# Side-chain replacements in a minibinder against a Helicobacter GP-PDE domain-containing protein

The site on this GP-PDE domain-containing protein from Helicobacter posed a mixed chemical problem. It combined greasy phenylalanine, isoleucine and methionine side chains with acidic and basic groups, which are costly to shield from water without a polar partner.

Target sequence: MIIIGYYPIVSESFSKISDIEGIDNTQGLVWFDSSDDKMFFLSRFCLQNNVPYAVKIENIKDLLIYANLKAKYVLLQKSPEKYQKIAETYLLDTKILYIIEEIEEIEEIAKMGIDGVIFEQVLC

Starting binder, 73 residues: MTQRERDAINMFRTNISYLRKGRVSQKYSLPWARLVRLFAEEMMAVSTLPEFPELLAQILELVAKFEEEKANQ

In silico complex, binder last:
């Protein structure tokens, strides 16, 4: 299981963007809300320029689209088990990160077989 | 005008403005401008709005500018 944002595990830092102005010199993995990716411009730019990225999504359609656009991660707030089932059915390379606040949530999420978790403070 | 056309026009105008003002780093200016060009060409294939040829002309000037700057390094 991937665990992002919990000491003592070394994990990636994340840098939020809403357009490509701030992509330069980022220290962390670029991430954005799917609602800010108008016409898939940010995702297509990242793919074209070999910039690894994550995207926060709110529906299964976007999981499938962003997996085809080679997103490294998708970030979820709800129903991770439904998304994970689809990702495994189609053998998607994109990994699912469920957003959590407390370490105590990890055991239940692990029992669902979710790819990983990310602590909300990492996405600030 | 469709929502897709409206979103694309707004995106083109914003990105052309950023490229002109130097708000995009030199590392990404040329690839960024080339992507905006590609998107404008895609929109011209599916839309007859006069805004897209006009915006394409503007982005072509930027692409040529950044190609010249890179060649003079």
């Amino acid at each position: 299981m991937i665990i992002i944002g919990y000491y003592p595990i070394v994990s990636e830092s994340f840098s939020k963007i809403s357009d490509i102005e701030g992509i330069d010199n980022t220290q962390g993995l670029v991430w954005f809300d799917s609602s800010d990716d108008k016409m898939f411009f940010l995702s297509r730019f990242c793919l074209q320029n070999n910039v690894p990225y994550a995207v926060k999504i709110e529906n299964i359609k976007d999981l499938l689209i962003y997996a085809n656009l080679k997103a490294k991660y998708v970030l979820l707030q709800k129903s991770p088990e439904k998304y994970q089932k689809i990702a495994e059915t189609y053998l998607l390379d994109t990994k699912i990160l469920y957003i959590i606040e407390e370490i105590e949530e990890i055991e239940e999420i692990a029992k669902m077989g979710i790819d990983g978790v990310i602590f909300e403070q990492v996405l600030c | 005008m469709t929502q897709r056309e409206r979103d694309a026009i707004n995106m083109f105008r914003t990105n052309i403005s950023y490229l002109r003002k130097g708000r995009v780093s030199q590392k990404y200016s040329l690839p960024w401008a080339r992507l905006v060009r590609l998107f404008a060409e895609e929109m011209m294939a599916v839309s007859t709005l006069p805004e897209f040829p006009e915006l394409l002309a503007q982005i072509l000037e930027l692409v040529a500018k950044f190609e010249e700057e890179k060649a003079n390094q």

All complexes described here were modeled, and every binding outcome was a prediction rather than a measurement.

In the starting model, the binder's first two helices lay against a hydrophobic patch around target F41 and F45. The loop between them met target E21 and D24, while binder E42 paired with target R44. Each design was made from the best design so far and compared with it, and all replacements were in the binder.

## R23→K + S25→E + E42→K

Computed against the starting design, R23→K + S25→E + E42→K was strongly negative for binding. Binder R23 and E42 had formed salt bridges with target E21 and R44, respectively, and binder S25 had hydrogen-bonded to target D24. The variant could not be placed reliably. Like charges facing target D24 and R44 were a plausible cause, and the replacements were dropped.

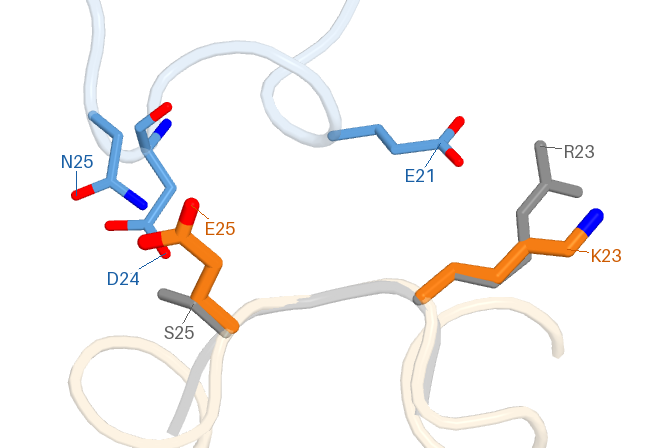
R23→K and S25→E are overlaid on the earlier pose near target E21 and D24, with old side chains gray, new ones orange and target residues blue. These views use one predicted model apiece and draw its polar contacts as dashes; only those that persist from model to model count as bonds in the text.

## R4→K + L35→Y + F39→A

The R4→K + L35→Y + F39→A variant's predicted grip on the target was looser than before. The three original side chains had together covered target M39, F41 and F45. No dependable model emerged, but alanine may have left hydrophobic surface bare, and tyrosine may have crowded the target phenylalanines. The starting design was retained.

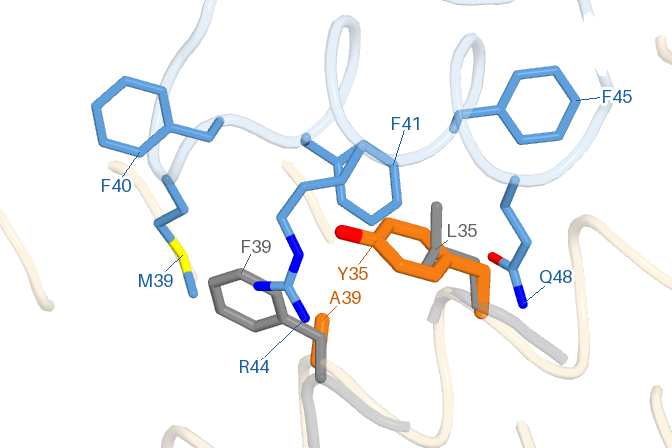
L35→Y and F39→A are shown with target M39, F41, R44 and F45.

## R23→N

Following R23→N, the binder was expected to hold the target about as tightly as the best design so far. In the binder loop, arginine had made a salt bridge with target E21, which the shorter, neutral asparagine only grazed. That ion pair apparently added little, perhaps because water competed for both charges. Arginine stayed in place.

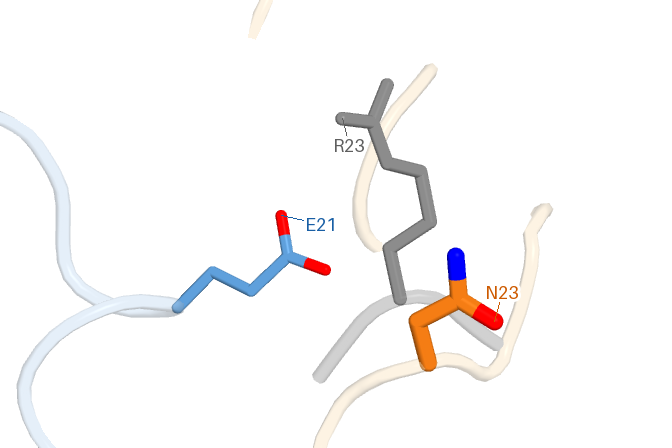
R23→N is shown beside target E21.

## R23→L + L35→V + E42→K

For R23→L + L35→V + E42→K, the prediction was that binding deteriorated sharply. The replacements removed the charged partners of target E21 and R44 and shortened a side chain that had rested on target F41 and F45. The resulting pose was too uncertain to interpret. Given the tolerance of R23→N, the other two changes seemed the likelier causes, and none was kept.

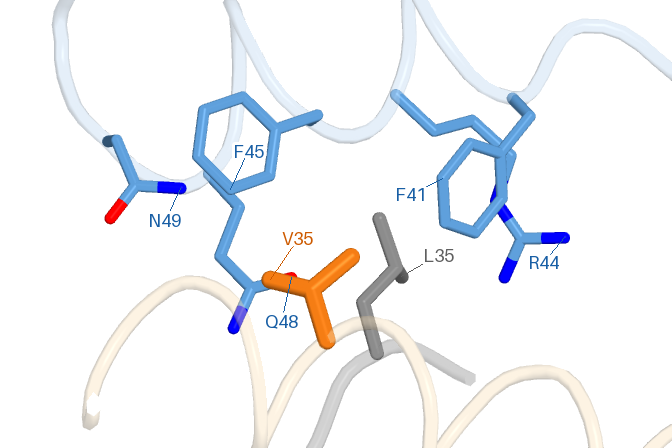
L35→V is overlaid on the earlier pose near target F41, R44 and F45.

## L35→K

Once L35→K was made, the modeled interaction was severely undermined. Leucine in the binder's second helix had lain against target F41 and F45, whereas the lysine variant had no convincing placement and was discarded. A charged amine was probably too costly to bury against these rings, especially near target R44.

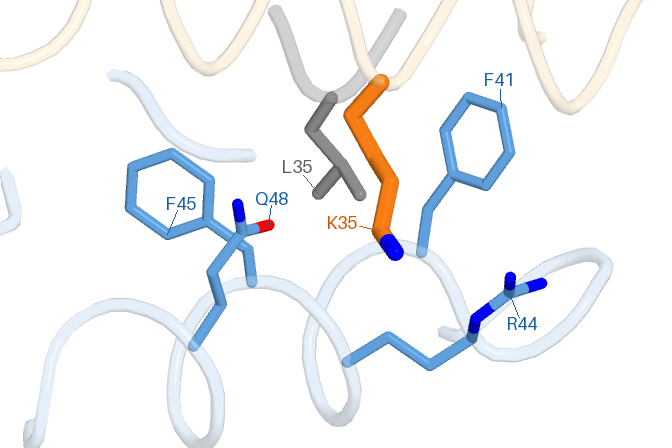
L35→K is shown with target F41, R44 and F45.

## W32→L

Computed against the starting design, W32→L was strongly positive for binding. Tryptophan in the binder's second helix had touched target I20, E21 and F41. Leucine kept I20 and F41 and exchanged the acidic neighbor for target F45, making its partners entirely hydrophobic. Elsewhere, binder D7 gained contact with target K38, and binder Y18 packed against and hydrogen-bonded to target D19. The smaller side chain may have let both helices settle more snugly. This became the best design so far.

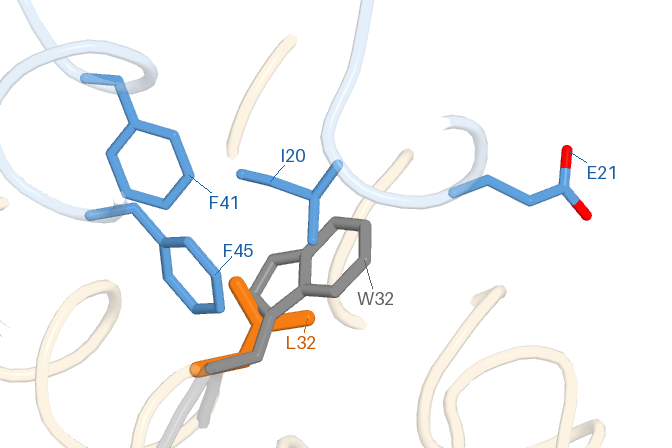
W32→L is shown among target I20, E21, F41 and F45.

## R4→F + S25→N + Y28→N

The R4→F + S25→N + Y28→N variant's predicted grip was far looser than that of the W32→L design. Binder R4 had only brushed target M39, but binder S25 had hydrogen-bonded to target D24, and binder Y28 had spanned target I23, F45, N49 and V51. Disturbing the latter two positions may have mattered most, although no trustworthy pose was available to check. The set was rejected.

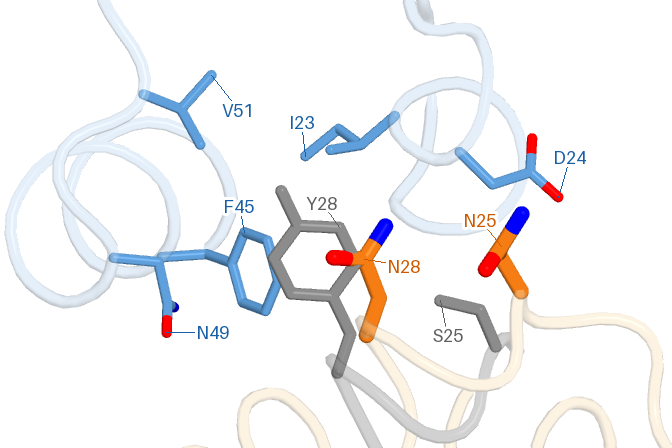
Y28→N and S25→N are shown with target I23, D24, F45, N49 and V51.

## S25→R + L32→A + L38→N

Following S25→R + L32→A + L38→N, the binder was expected to hold the target less tightly. Binder R25 formed a salt bridge with target D24 in place of serine's hydrogen bonds. Binder A32 kept target F45 but lost I20 and F41, and binder position 38 lost its faint contact with target R44. New contacts from the first helix to target M39 and I20 apparently did not compensate. Thinner packing at binder position 32 was one possible cause, and the design was set aside.

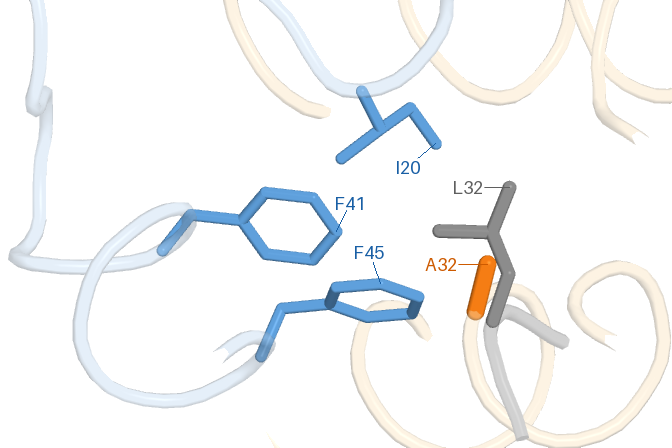
L32→A is shown facing target I20, F41 and F45.

## F39→K

For F39→K, predicted binding deteriorated greatly. Phenylalanine in the binder's second helix had contacted target M39, F41 and R44. Lysine retained the first two and hydrogen-bonded to the target M39 backbone, but it brought positive charge close to target R44, whose salt bridge with binder E42 disappeared. Repulsion probably outweighed the new hydrogen bond, and lysine was not adopted.

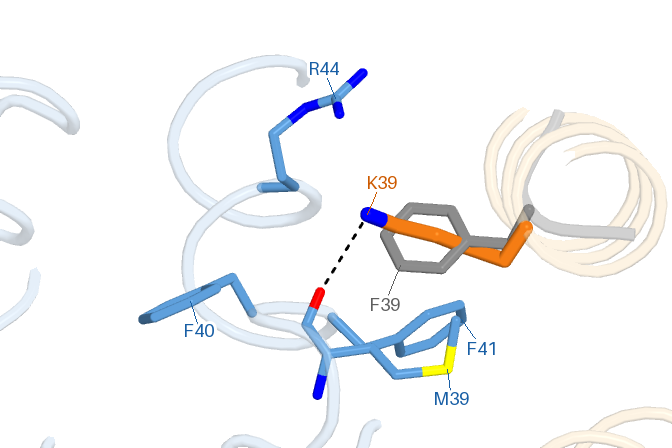
F39→K is shown with target M39, F41 and R44.

## Y28→A

Once Y28→A was made, the computed interaction was badly weakened. Tyrosine, early in the binder's second helix, had covered target I23, F45, N49 and V51, while alanine merely skimmed target D24. Binder D7 also lost contact with target K38. A methyl group seemed too small to stand in for the ring, and tyrosine was retained.

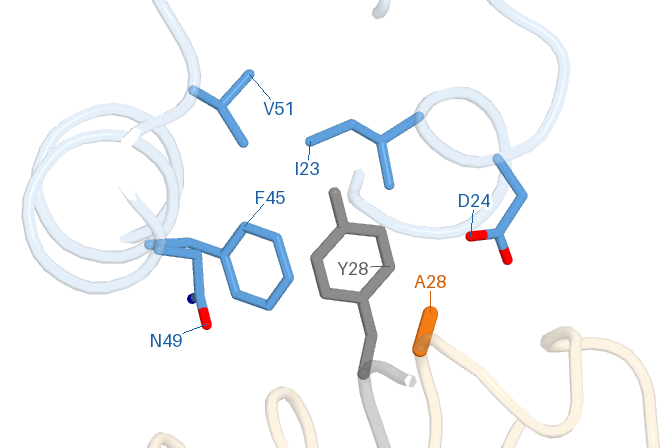
Y28→A is shown with target I23, D24, F45, N49 and V51.

## P31→V

Computed against the best design so far, P31→V was strongly negative for binding. Proline in the binder's second helix had made only glancing contact with target F45 and N49, and valine made similarly faint contact with N49. These contacts did not explain so large a loss, though proline may have influenced the helix's shape. The replacement was dropped.

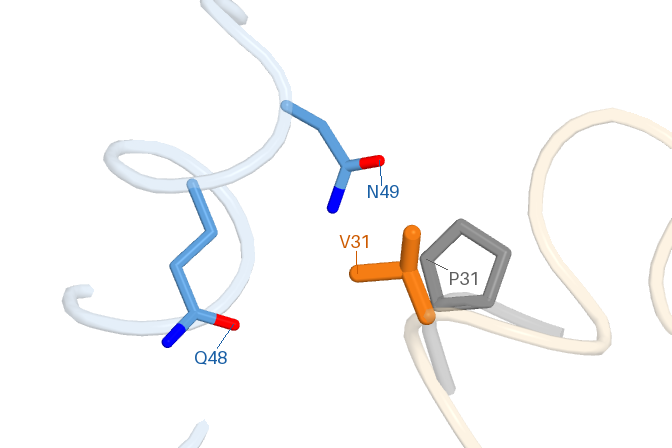
P31→V is shown near target Q48 and N49.

## M11→I

The M11→I variant's predicted grip was tighter than before. Methionine in the binder's first helix had reached only target F41, whereas isoleucine engaged target K38, M39 and F41. Binder D7 also gained contact with target M39. The compact, branched side chain probably fitted this surface better than the flexible methionine. M11→I was carried forward alongside W32→L.

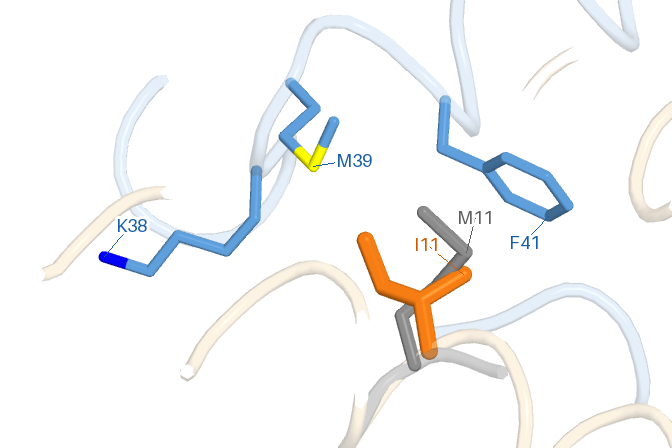
M11→I is shown with target K38, M39 and F41.

## Y28→N

Following Y28→N, the binder was expected to hold the target less tightly than the W32→L + M11→I design. Asparagine still touched target F45 and added a hydrogen bond to target D24, but gave up tyrosine's contacts with target I23, N49 and V51. As with alanine, reduced coverage was the likely cost, and tyrosine again stayed.

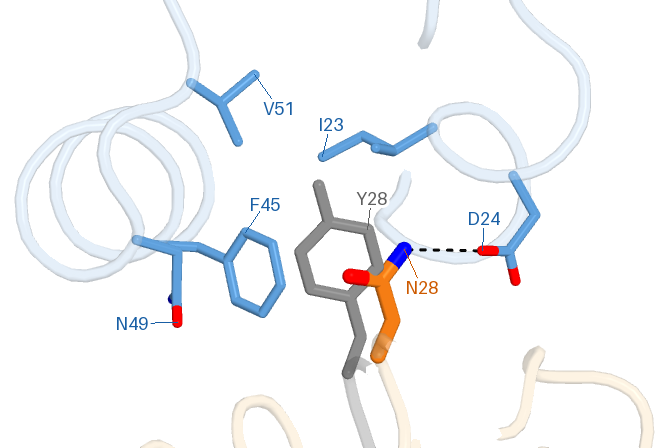
Y28→N is shown among target I23, D24, F45, N49 and V51.

## I11→Y

For I11→Y, the prediction was that binding deteriorated steeply. Of isoleucine's partners, target K38, M39 and F41, tyrosine kept only F41. Binder D7, N15 and Y28 also lost contact with target K38, F41 and V51, respectively. Such scattered losses suggested that the bulky ring shifted the binder on the target. Isoleucine was retained.

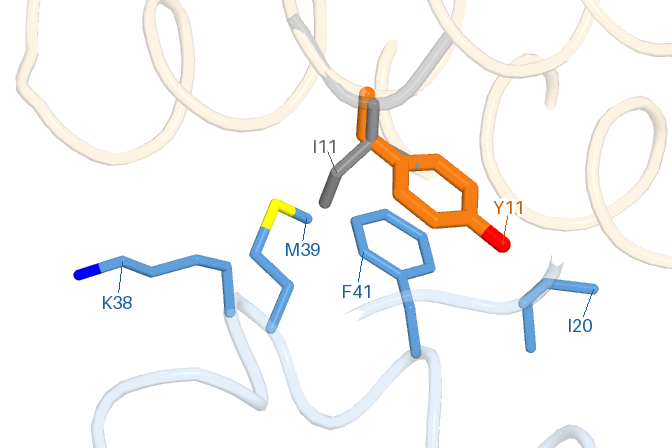
I11→Y is shown with target I20, K38, M39 and F41.

## L32→V + L35→Q + F39→P

Once L32→V + L35→Q + F39→P was introduced, the modeled interaction was greatly undermined. Binder V32 no longer reached target F41, binder Q35 set a polar amide against target F41, R44 and F45, and binder P39 kept only a trace of contact with target M39. Binder D7 and Y28 lost contacts too. Poorer hydrophobic packing and a proline-distorted helix could both have contributed, and the set was discarded.

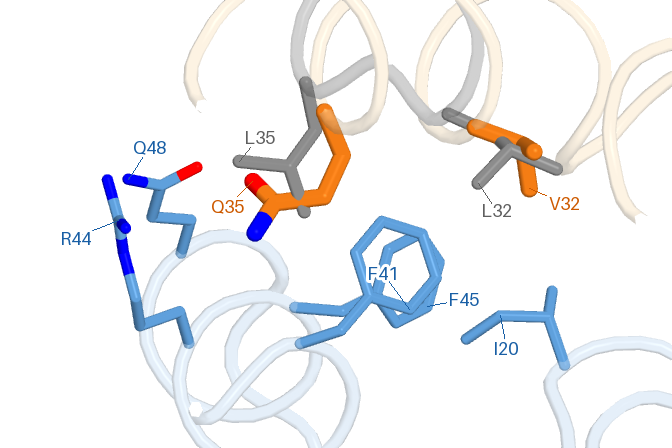
L35→Q and L32→V are shown with target I20, F41, R44 and F45.

## V24→I + L38→E + F39→V

Computed against the best design so far, V24→I + L38→E + F39→V was positive for binding. In the binder loop, valine had only grazed target D24, whereas isoleucine rested against target E21. Binder L38 had scarcely reached target R44, but glutamate formed a salt bridge with it and a hydrogen bond to target Q48. Binder V39 kept target M39 and F41 while giving up R44, which binder L35 now touched, and binder Y28 lost target V51. Better charge pairing was a plausible reason for the gain, although no replacement was tested alone. All three were kept.

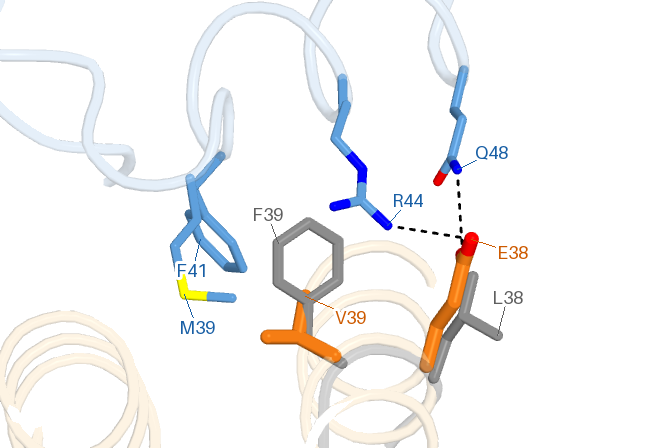
F39→V and L38→E are shown with target M39, F41, R44 and Q48.

## W32→L + M11→I + V24→I + L38→E + F39→V

The best design overall carried these five replacements. Its interface was modeled with confidence, and its predicted binding was far better than that of the starting design.

Final binder: MTQRERDAINIFRTNISYLRKGRISQKYSLPLARLVREVAEEMMAVSTLPEFPELLAQILELVAKFEEEKANQ

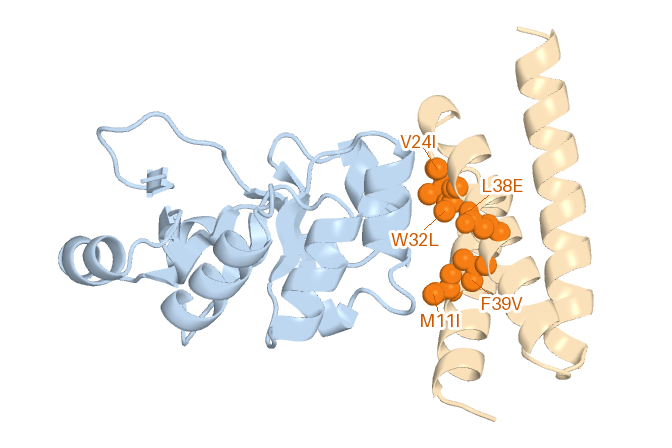
The whole final complex is shown with the target pale blue, the binder pale orange and side chains that differ from the start as orange spheres.

The predictions favored medium-sized aliphatic side chains over the target's hydrophobic center: binder I11 against target K38, M39 and F41, binder L32 against target I20, F41 and F45, and binder L35 across both phenylalanines. Beside these, they favored a broad tyrosine ring at binder position 28, a nonpolar residue such as phenylalanine or valine at 39 and, for unclear reasons, proline over valine at 31.

Around that center, the preferred model paired binder E38 and E42 with target R44, and hydrogen-bonded binder S25 and Y18 to target D24 and D19, though none of these was tested in isolation. The salt bridge from binder R23 appeared dispensable. The predictions argued against bulky rings at binder positions 11 and 32, small side chains at 28, and positive charge at 35 or 39, close to the target's phenylalanines and R44.